Engineer: The target is the CBM39 domain of the beta-1,3-glucan-binding protein from Hyphantria cunea. The site spans several strands and nearby loops, and the binder is a nanobody.

Target sequence: YQVPQVTVQALKPRGFKASIPDSPSVSLFVFQGNINRAISKSDIGTISGEILKAKDGRWTFEDPNVELKVGDVVNYYVVVVSNRGGYIKDNLSFTVSALED

Starting nanobody: EVQLVESGGGLVQPGGSLTLSCAASGFTGDRMIMAWYRQAPGKKRELVAGIIGLVITFYMDSVKGRFTISRDNAKNSVYLQMNSLRAEDTAVYYCATFELVDDDDPDGPPEELWGQGTLVTVSS

In silico complex, binder last:
């Protein structure tokens, strides 16, 4: 198992989403990120959440209160638990180029 | 050999409390998830609560505010405090550990470990 590409969106007027496709073996999706600051794998980010069930074919973390602007960088890591073990994908970044509806 | 031993299950009335414990022999660290799953008769096993390393805790929605997970690294143990128990919490509770690896690790994670389970019955 490899962690899928994380789909990340900055929303207007505020909000943030991160998601991965569902797989039968996945039981947990964790997102931890910081805005314009580094994050390490042992940190709790200012954008943080744990998703225990998939919806509509995806594991989606959403924070409707996060305010982002064009030029912001979200540095993050994710953890995915499958029936084969726990996987970290770190050193990820997302640069906000536009806000989406 | 690494083993997980659950204890603390039993029969309790609705509104009551139990503390489950899971003792792990062999390893601890911040690169591990320790978690509780439960399975009621005729239902799928579901993730109830867990802890990643020492600080990141998570809970299924139906137990938030009622259950608390904690970890004692010195004893290689994790605890699930269950309060305000309901009939729907009746299940066999399993402790599991998942060692965390980077997703590009060529060896991958070691096999997960599961306990034997402890029965919790919430009934009048």
């Amino acid at each position: 198992y490899q962690v899928p590409q994380v789909t990340v969106q900055a929303l207007k007027p505020r909000g943030f989403k991160a998601s991965i496709p569902d797989s039968p073996s996945v039981s947990l999706f964790v997102f931890q990120g910081n805005i314009n600051r580094a994050i390490s794998k042992s940190d709790i980010g200012t954008i943080s959440g744990e998703i225990l069930k998939a919806k509509d074919g995806r594991w989606t973390f959403e924070d409707p209160n996060v305010e982002l602007k064009v030029g912001d960088v979200v540095n993050y890591y994710v953890v995915v638990v499958s029936n084969r073990g726990g996987y970290i994908k770190d050193n990820l970044s997302f640069t906000v180029s536009a806000l989406e509806d | 050999e690494v083993q997980l031993v659950e204890s603390g299950g039993g029969l309790v009335q609705p509104g009551g409390s139990l503390t489950l414990s899971c003792a792990a022999s062999g390893f601890t660290g911040d690169r591990m998830i320790m978690a509780w799953y439960r399975q009621a008769p005729g239902k799928k096993r579901e993730l109830v609560a867990g802890i990643i390393g020492l600080v990141i805790t998570f809970y299924m929605d139906s137990v938030k505010g009622r259950f608390t997970i904690s970890r004692d690294n010195a004893k290689n143990s994790v605890y699930l405090q269950m309060n305000s128990l309901r009939a729907e919490d009746t299940a066999v509770y399993y402790c599991a550990t998942f060692e965390l690896v980077d997703d590009d690790d060529p060896d991958g994670p070691p096999e997960e470990l599961w306990g034997q389970g402890t029965l919790v019955t919430v009934s009048s």

Analyst: Structures and binding outcomes alike are model predictions, with nothing measured. Numbering runs sequentially along each chain, without an antibody scheme. Initially, the nanobody's CDR2 covers target Leu28, Val30 and Glu50, while CDR3 pairs backbone to backbone with target Gly86 and Ile88.

Engineer: In CDR3, Phe98 rests on target Val81 and Gly85, and Pro109 on target Gly85 and Tyr87. Would F98I+P109E be a gain or a loss for binding?

Analyst: A predicted gain, making this mutant the incumbent, the design to build on. Ile98 keeps both contacts and Glu109 has no steady partner, while binder Glu99 gains a backbone hydrogen bond to target Gly86. The loop may settle better against the strand, though neither mutation can be credited alone.

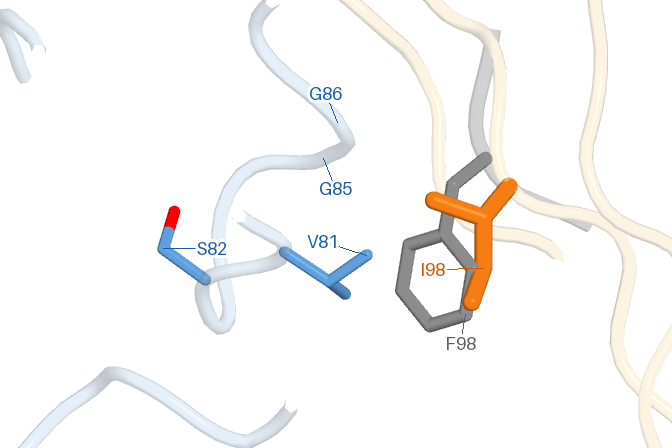
F98I near target Val81 and Gly85, with the old side chain gray, the new one orange and target residues blue. These views use one predicted model apiece and draw its polar contacts as dashes; only those that persist from model to model count as bonds in the text.

Engineer: CDR2's Tyr59 grazes target Leu52, and CDR3's Pro110 lies on target Gly85 and Tyr87. Is Y59V+P110E a tighter or a looser binder than the incumbent?

Analyst: Looser, by prediction, so it is dropped. Glu110 hydrogen-bonds to target Tyr87, but binder Leu47 and Ile52 lose hydrophobic contacts, which the polar bond may not repay.

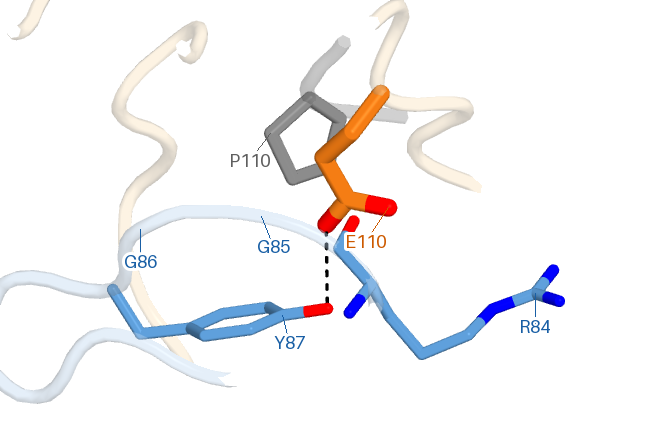
P110E beside target Arg84, Gly85 and Tyr87.

Engineer: In CDR3, Glu99 pairs with target Gly86, Leu100 touches target Gly86 and Ile88, and Asp103 bonds to the backbones of target Val3 and Ile88. Does E99S+L100I+D103S improve recognition?

Analyst: Yes, predicted recognition improves slightly, and this becomes the incumbent. Those contacts all survive, although binder Asp102 loses its salt bridge to target Lys41. Beta-branched isoleucine may suit the strand-like backbone, but its share is not isolated.

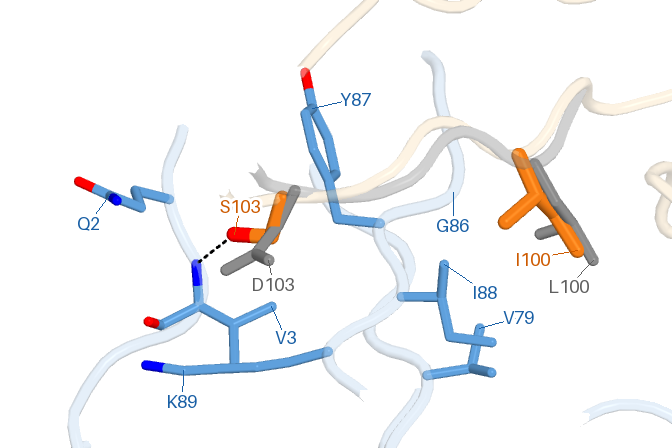
D103S and L100I with target Val3, Gly86 and Ile88.

Engineer: Binder Ile98 now sits against target Gly85. Would I98T bind more weakly or more strongly?

Analyst: More weakly, the model suggests, so isoleucine stays. Thr98 still meets that glycine, but a smaller, more polar side chain probably covers the patch less well.

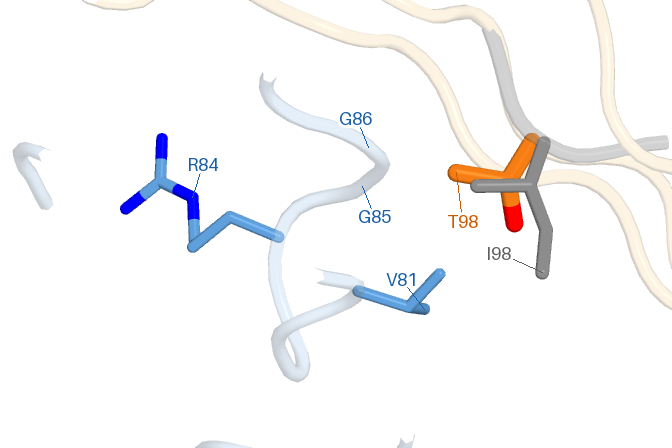
I98T near target Val81 and Gly85.

Engineer: CDR1's Ile33 skims target Val79 and Val81, while CDR2's Phe58 covers target Leu28, Glu50 and Leu52. True or false: I33F+F58V would favor binding.

Analyst: False; predicted binding is about the same, and the incumbent stands. Phe33 reaches target Leu28 and Val81, while Val58 lets go of target Leu52. Added and lost packing may cancel.

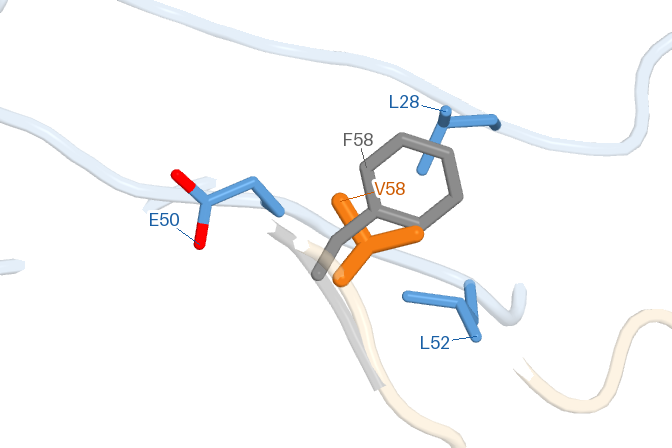
F58V with target Leu28, Glu50 and Leu52.

Engineer: Binder Ile33 has only those light contacts, Ser103 bonds to target Val3 and Ile88, and CDR3's Glu111 brushes target Arg84. Is I33F+S103A+E111D a gain or a loss?

Analyst: A large predicted loss, so none is kept. Phe33 again meets target Leu28 and Val81, Ala103 loses the hydrogen bond to target Val3, and Asp111 stays peripheral. These contacts do not explain so steep a fall.

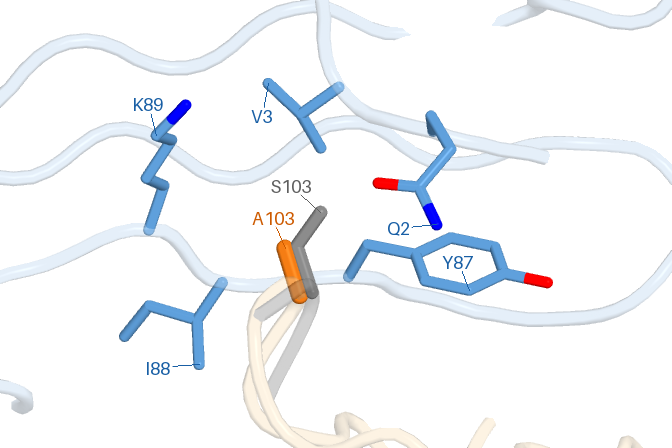
S103A near target Val3 and Ile88.

Engineer: Binder Ser99 pairs with target Gly86, and Pro110 rests on target Gly85 and Tyr87. Does S99H+P110F improve recognition?

Analyst: No, modelled recognition worsens greatly, and the incumbent stays. His99 keeps the backbone bond, but Phe110 leaves target Tyr87 and only skims Arg84 and Gly85. Losing proline's compact, rigid ring is a plausible cause, though histidine could contribute.

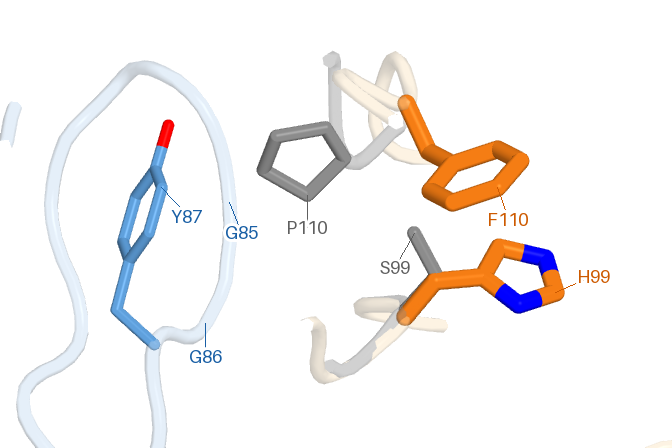
P110F and S99H beside target Gly85, Gly86 and Tyr87.

Engineer: Binder Ile100 lies on target Gly86 and Ile88, Pro110 on target Gly85 and Tyr87, and Glu111 just reaches target Arg84. Would I100E+P110M+E111Y bind more weakly or more strongly?

Analyst: Far more weakly, by prediction, so it is discarded. The model cannot place this mutant reliably, leaving no contacts to interpret. A charge at hydrophobic position 100 and the missing proline are both suspects.

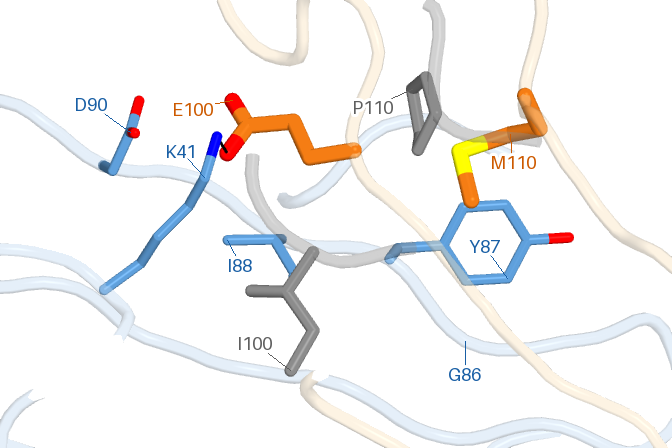
I100E and P110M, with the old binder laid onto the new pose, near target Lys41, Tyr87 and Ile88.

Engineer: Binder Ser103 hydrogen-bonds to the backbones of target Val3 and Ile88. True or false: S103A alone would favor binding.

Analyst: False; computed binding is essentially unchanged, and serine stays. Ala103 loses the bond to target Val3 but still touches it and pairs with Ile88. The hydroxyl seems dispensable, which points to E111D, or the combination, for the earlier loss with I33F+S103A+E111D.

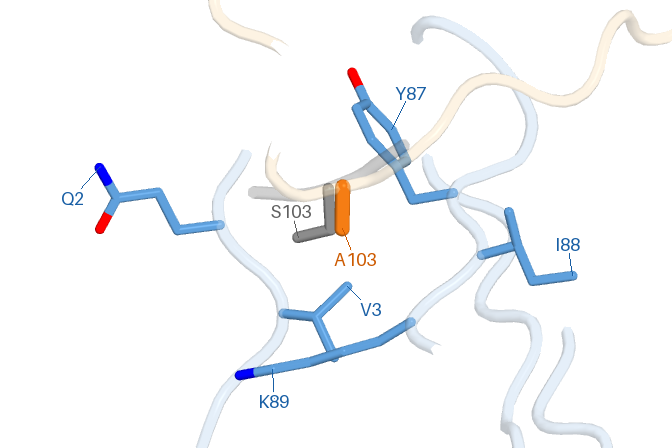
S103A with target Val3, Ile88 and Lys89.

Engineer: CDR1's Arg31 has no stable partner. Is R31Y tighter or looser than the incumbent?

Analyst: Tighter, in the model, and it is carried forward. Tyr31 lies against target Lys41 and Ile88. Arginine sits near that lysine's like charge in the starting design, so a neutral ring probably avoids repulsion while adding nonpolar contact.

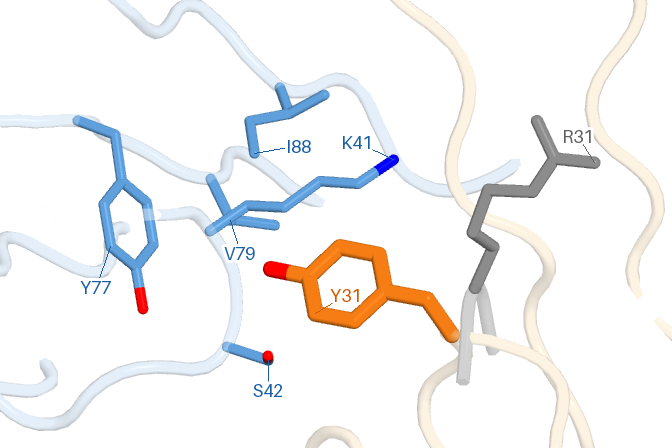
R31Y near target Lys41 and Ile88.

Engineer: Binder Phe58 covers target Leu28, Glu50 and Leu52, Glu109 has no lasting contact, and Glu111 grazes target Arg84. True or false: F58V+E109K+E111Y would favor binding.

Analyst: True, according to the prediction, giving a new incumbent. Val58 keeps the same partners, Lys109 has no steady one, and Tyr111 still only grazes the arginine. The contacts leave this gain unexplained.

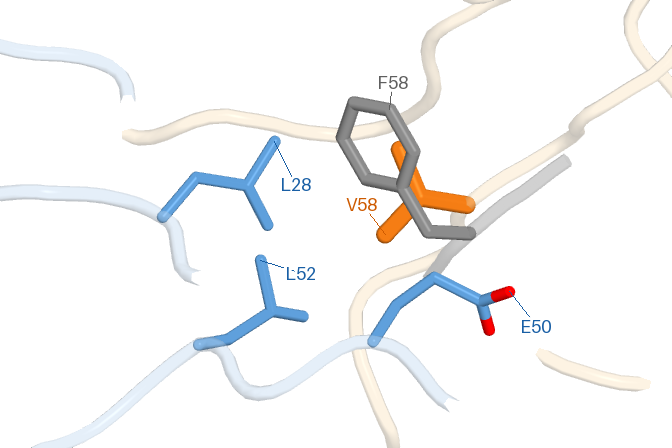
F58V beside target Leu28, Glu50 and Leu52.

Engineer: In CDR2, Ile52 lightly touches target Leu28 and Val30, and Tyr59 brushes target Leu52. Binder Ile100 spans target Gly86, Tyr87 and Ile88. Would I52F+Y59I+I100F be a gain or a loss?

Analyst: A large predicted loss, so the incumbent holds. No dependable binding arrangement emerges. The phenylalanines may crowd the interface, although both mutants replacing Tyr59 fare worse, so that change could matter too.

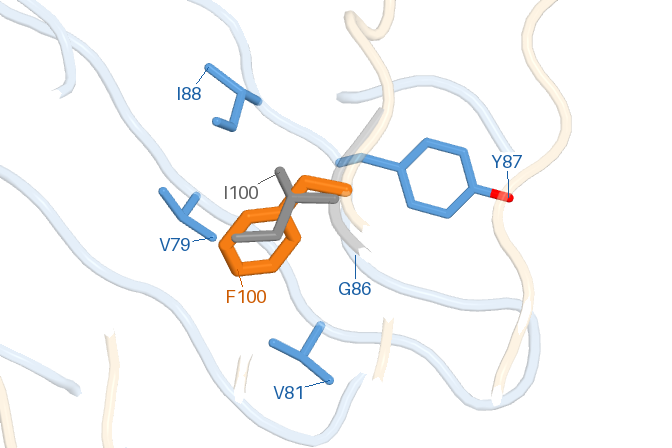
I100F near target Val79, Tyr87 and Ile88.

Engineer: CDR2's Ile56 contacts target Gln32, Glu50 and Tyr77, and CDR3's Asp102 sits near the like charge of target Asp90. Does I56Y+D102Y improve recognition?

Analyst: No, predicted recognition worsens, and both are dropped. Tyr56 hydrogen-bonds to target Glu50 but leaves Gln32 and Tyr77, while Tyr102 bonds to target Lys41 and Asp90. New hydrogen bonds must compete with water and may not offset the displaced packing.

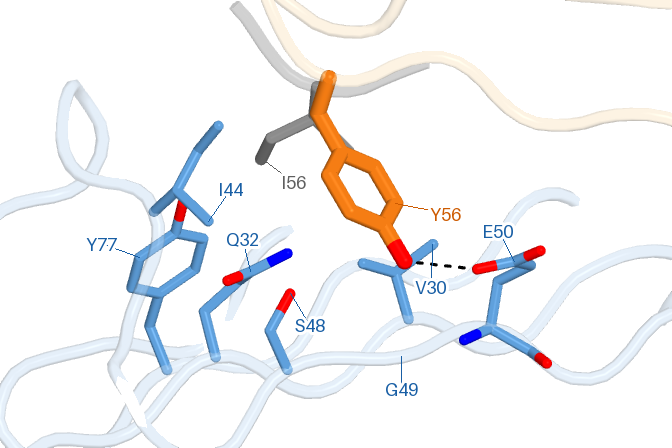
I56Y among target Val30, Gln32, Ile44 and Glu50.

Engineer: Binder Ile33 just reaches target Val81, and CDR3's Glu112 skims target Ser82 through Gly85. Would I33F+E112A bind more weakly or more strongly?

Analyst: More strongly, the model expects, and it becomes the incumbent. Phe33 meets target Leu28 and Val81, Ala112 rests on target Arg84, and framework Tyr37 gains a hydrogen bond to target Ser27. The ring may fill space while alanine allows a closer approach, but earlier mutants show that Phe33 guarantees no gain.

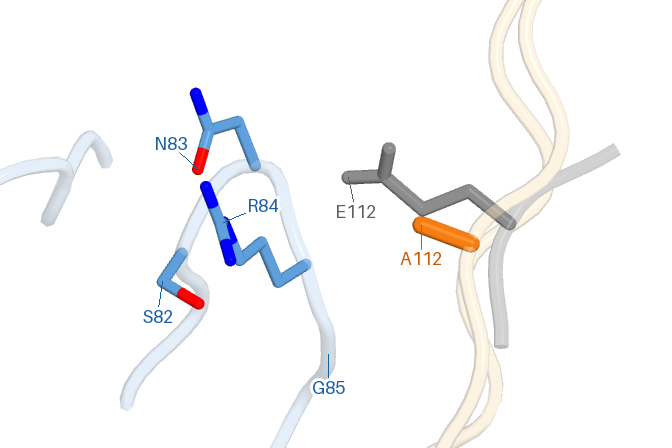
E112A beside target Asn83, Arg84 and Gly85.

Engineer: CDR2's Val55 touches target Ser42, binder Ile100 covers target Val79 and Gly86 through Ile88, and Asp102 remains near target Asp90. True or false: V55H+I100N+D102L would favor binding.

Analyst: False; it is predicted to disfavor binding heavily and is set aside. Its placement is too uncertain to read contacts from. Polar asparagine probably suits Ile100's nonpolar surroundings poorly, though the other mutations may share the blame.

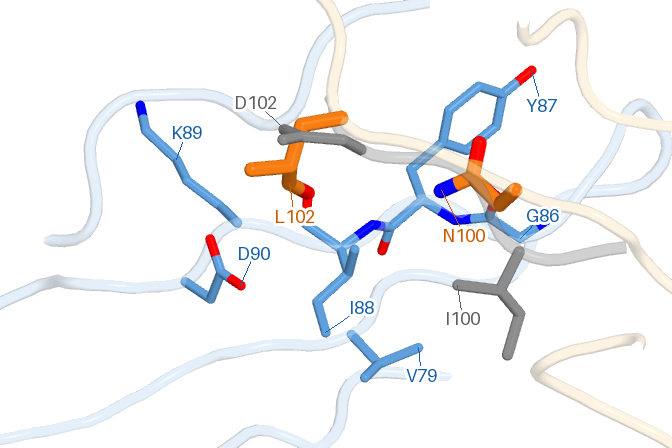
I100N and D102L near target Val79, Ile88 and Asp90.

Engineer: CDR1's Thr28, Met32 and Met34 and CDR2's Leu54 all lack persistent target contacts. Is T28L+M32V+M34R+L54E a gain or a loss?

Analyst: A slight predicted gain, and it is kept. None of the replacements steadily touches the target either, so the contacts offer no explanation.

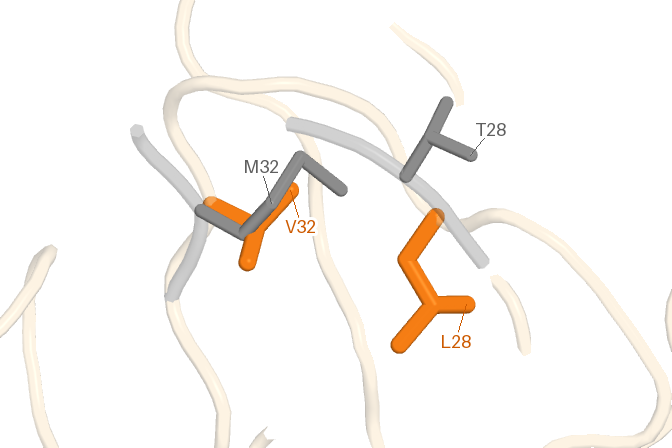
T28L and M32V, with no target residue close enough to draw.

Engineer: Which design is best overall?

Analyst: That latest mutant, which is predicted to bind far better than the start, with a confidently modelled interface.

Its sequence: EVQLVESGGGLVQPGGSLTLSCAASGFLGDYVFRAWYRQAPGKKRELVAGIIGEVITVYMDSVKGRFTISRDNAKNSVYLQMNSLRAEDTAVYYCATISIVDSDDPDGKPYALWGQGTLVTVSS

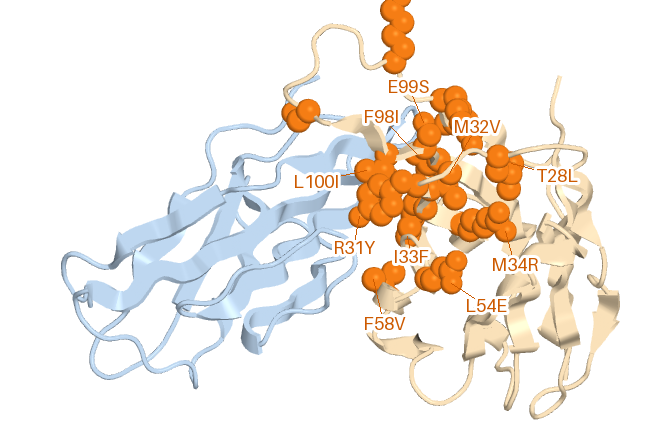
The whole final complex, target pale blue and binder pale orange, with side chains that differ from the start as orange spheres.

Engineer: What does this target want from a binder?

Analyst: The predictions favor a CDR3 whose backbone pairs with target Gly86 and Ile88 through binder positions 99, 101 and 103, with serine or alanine sufficient at 103. Around that pairing, they favor nonpolar Ile98 and Ile100, and Pro110 against target Gly85 and Tyr87.

In CDR1, they favor Tyr31 against target Lys41 and Ile88, and Phe33 against target Leu28 and Val81 when accompanied by small Ala112. Aliphatic residues at CDR2 positions 52, 55, 56 and 58 cover the neighboring surface, supported by framework Tyr37, Leu47 and Trp114.

They argue against threonine at binder position 98 and, less certainly because the mutations come in groups, against polar or aromatic residues at 100, bulky rings at 52 or 56, aspartate at 111, and replacing Tyr59 or Pro110. Extra hydrogen bonds bring no predicted benefit in the mutants that give up existing packing for them.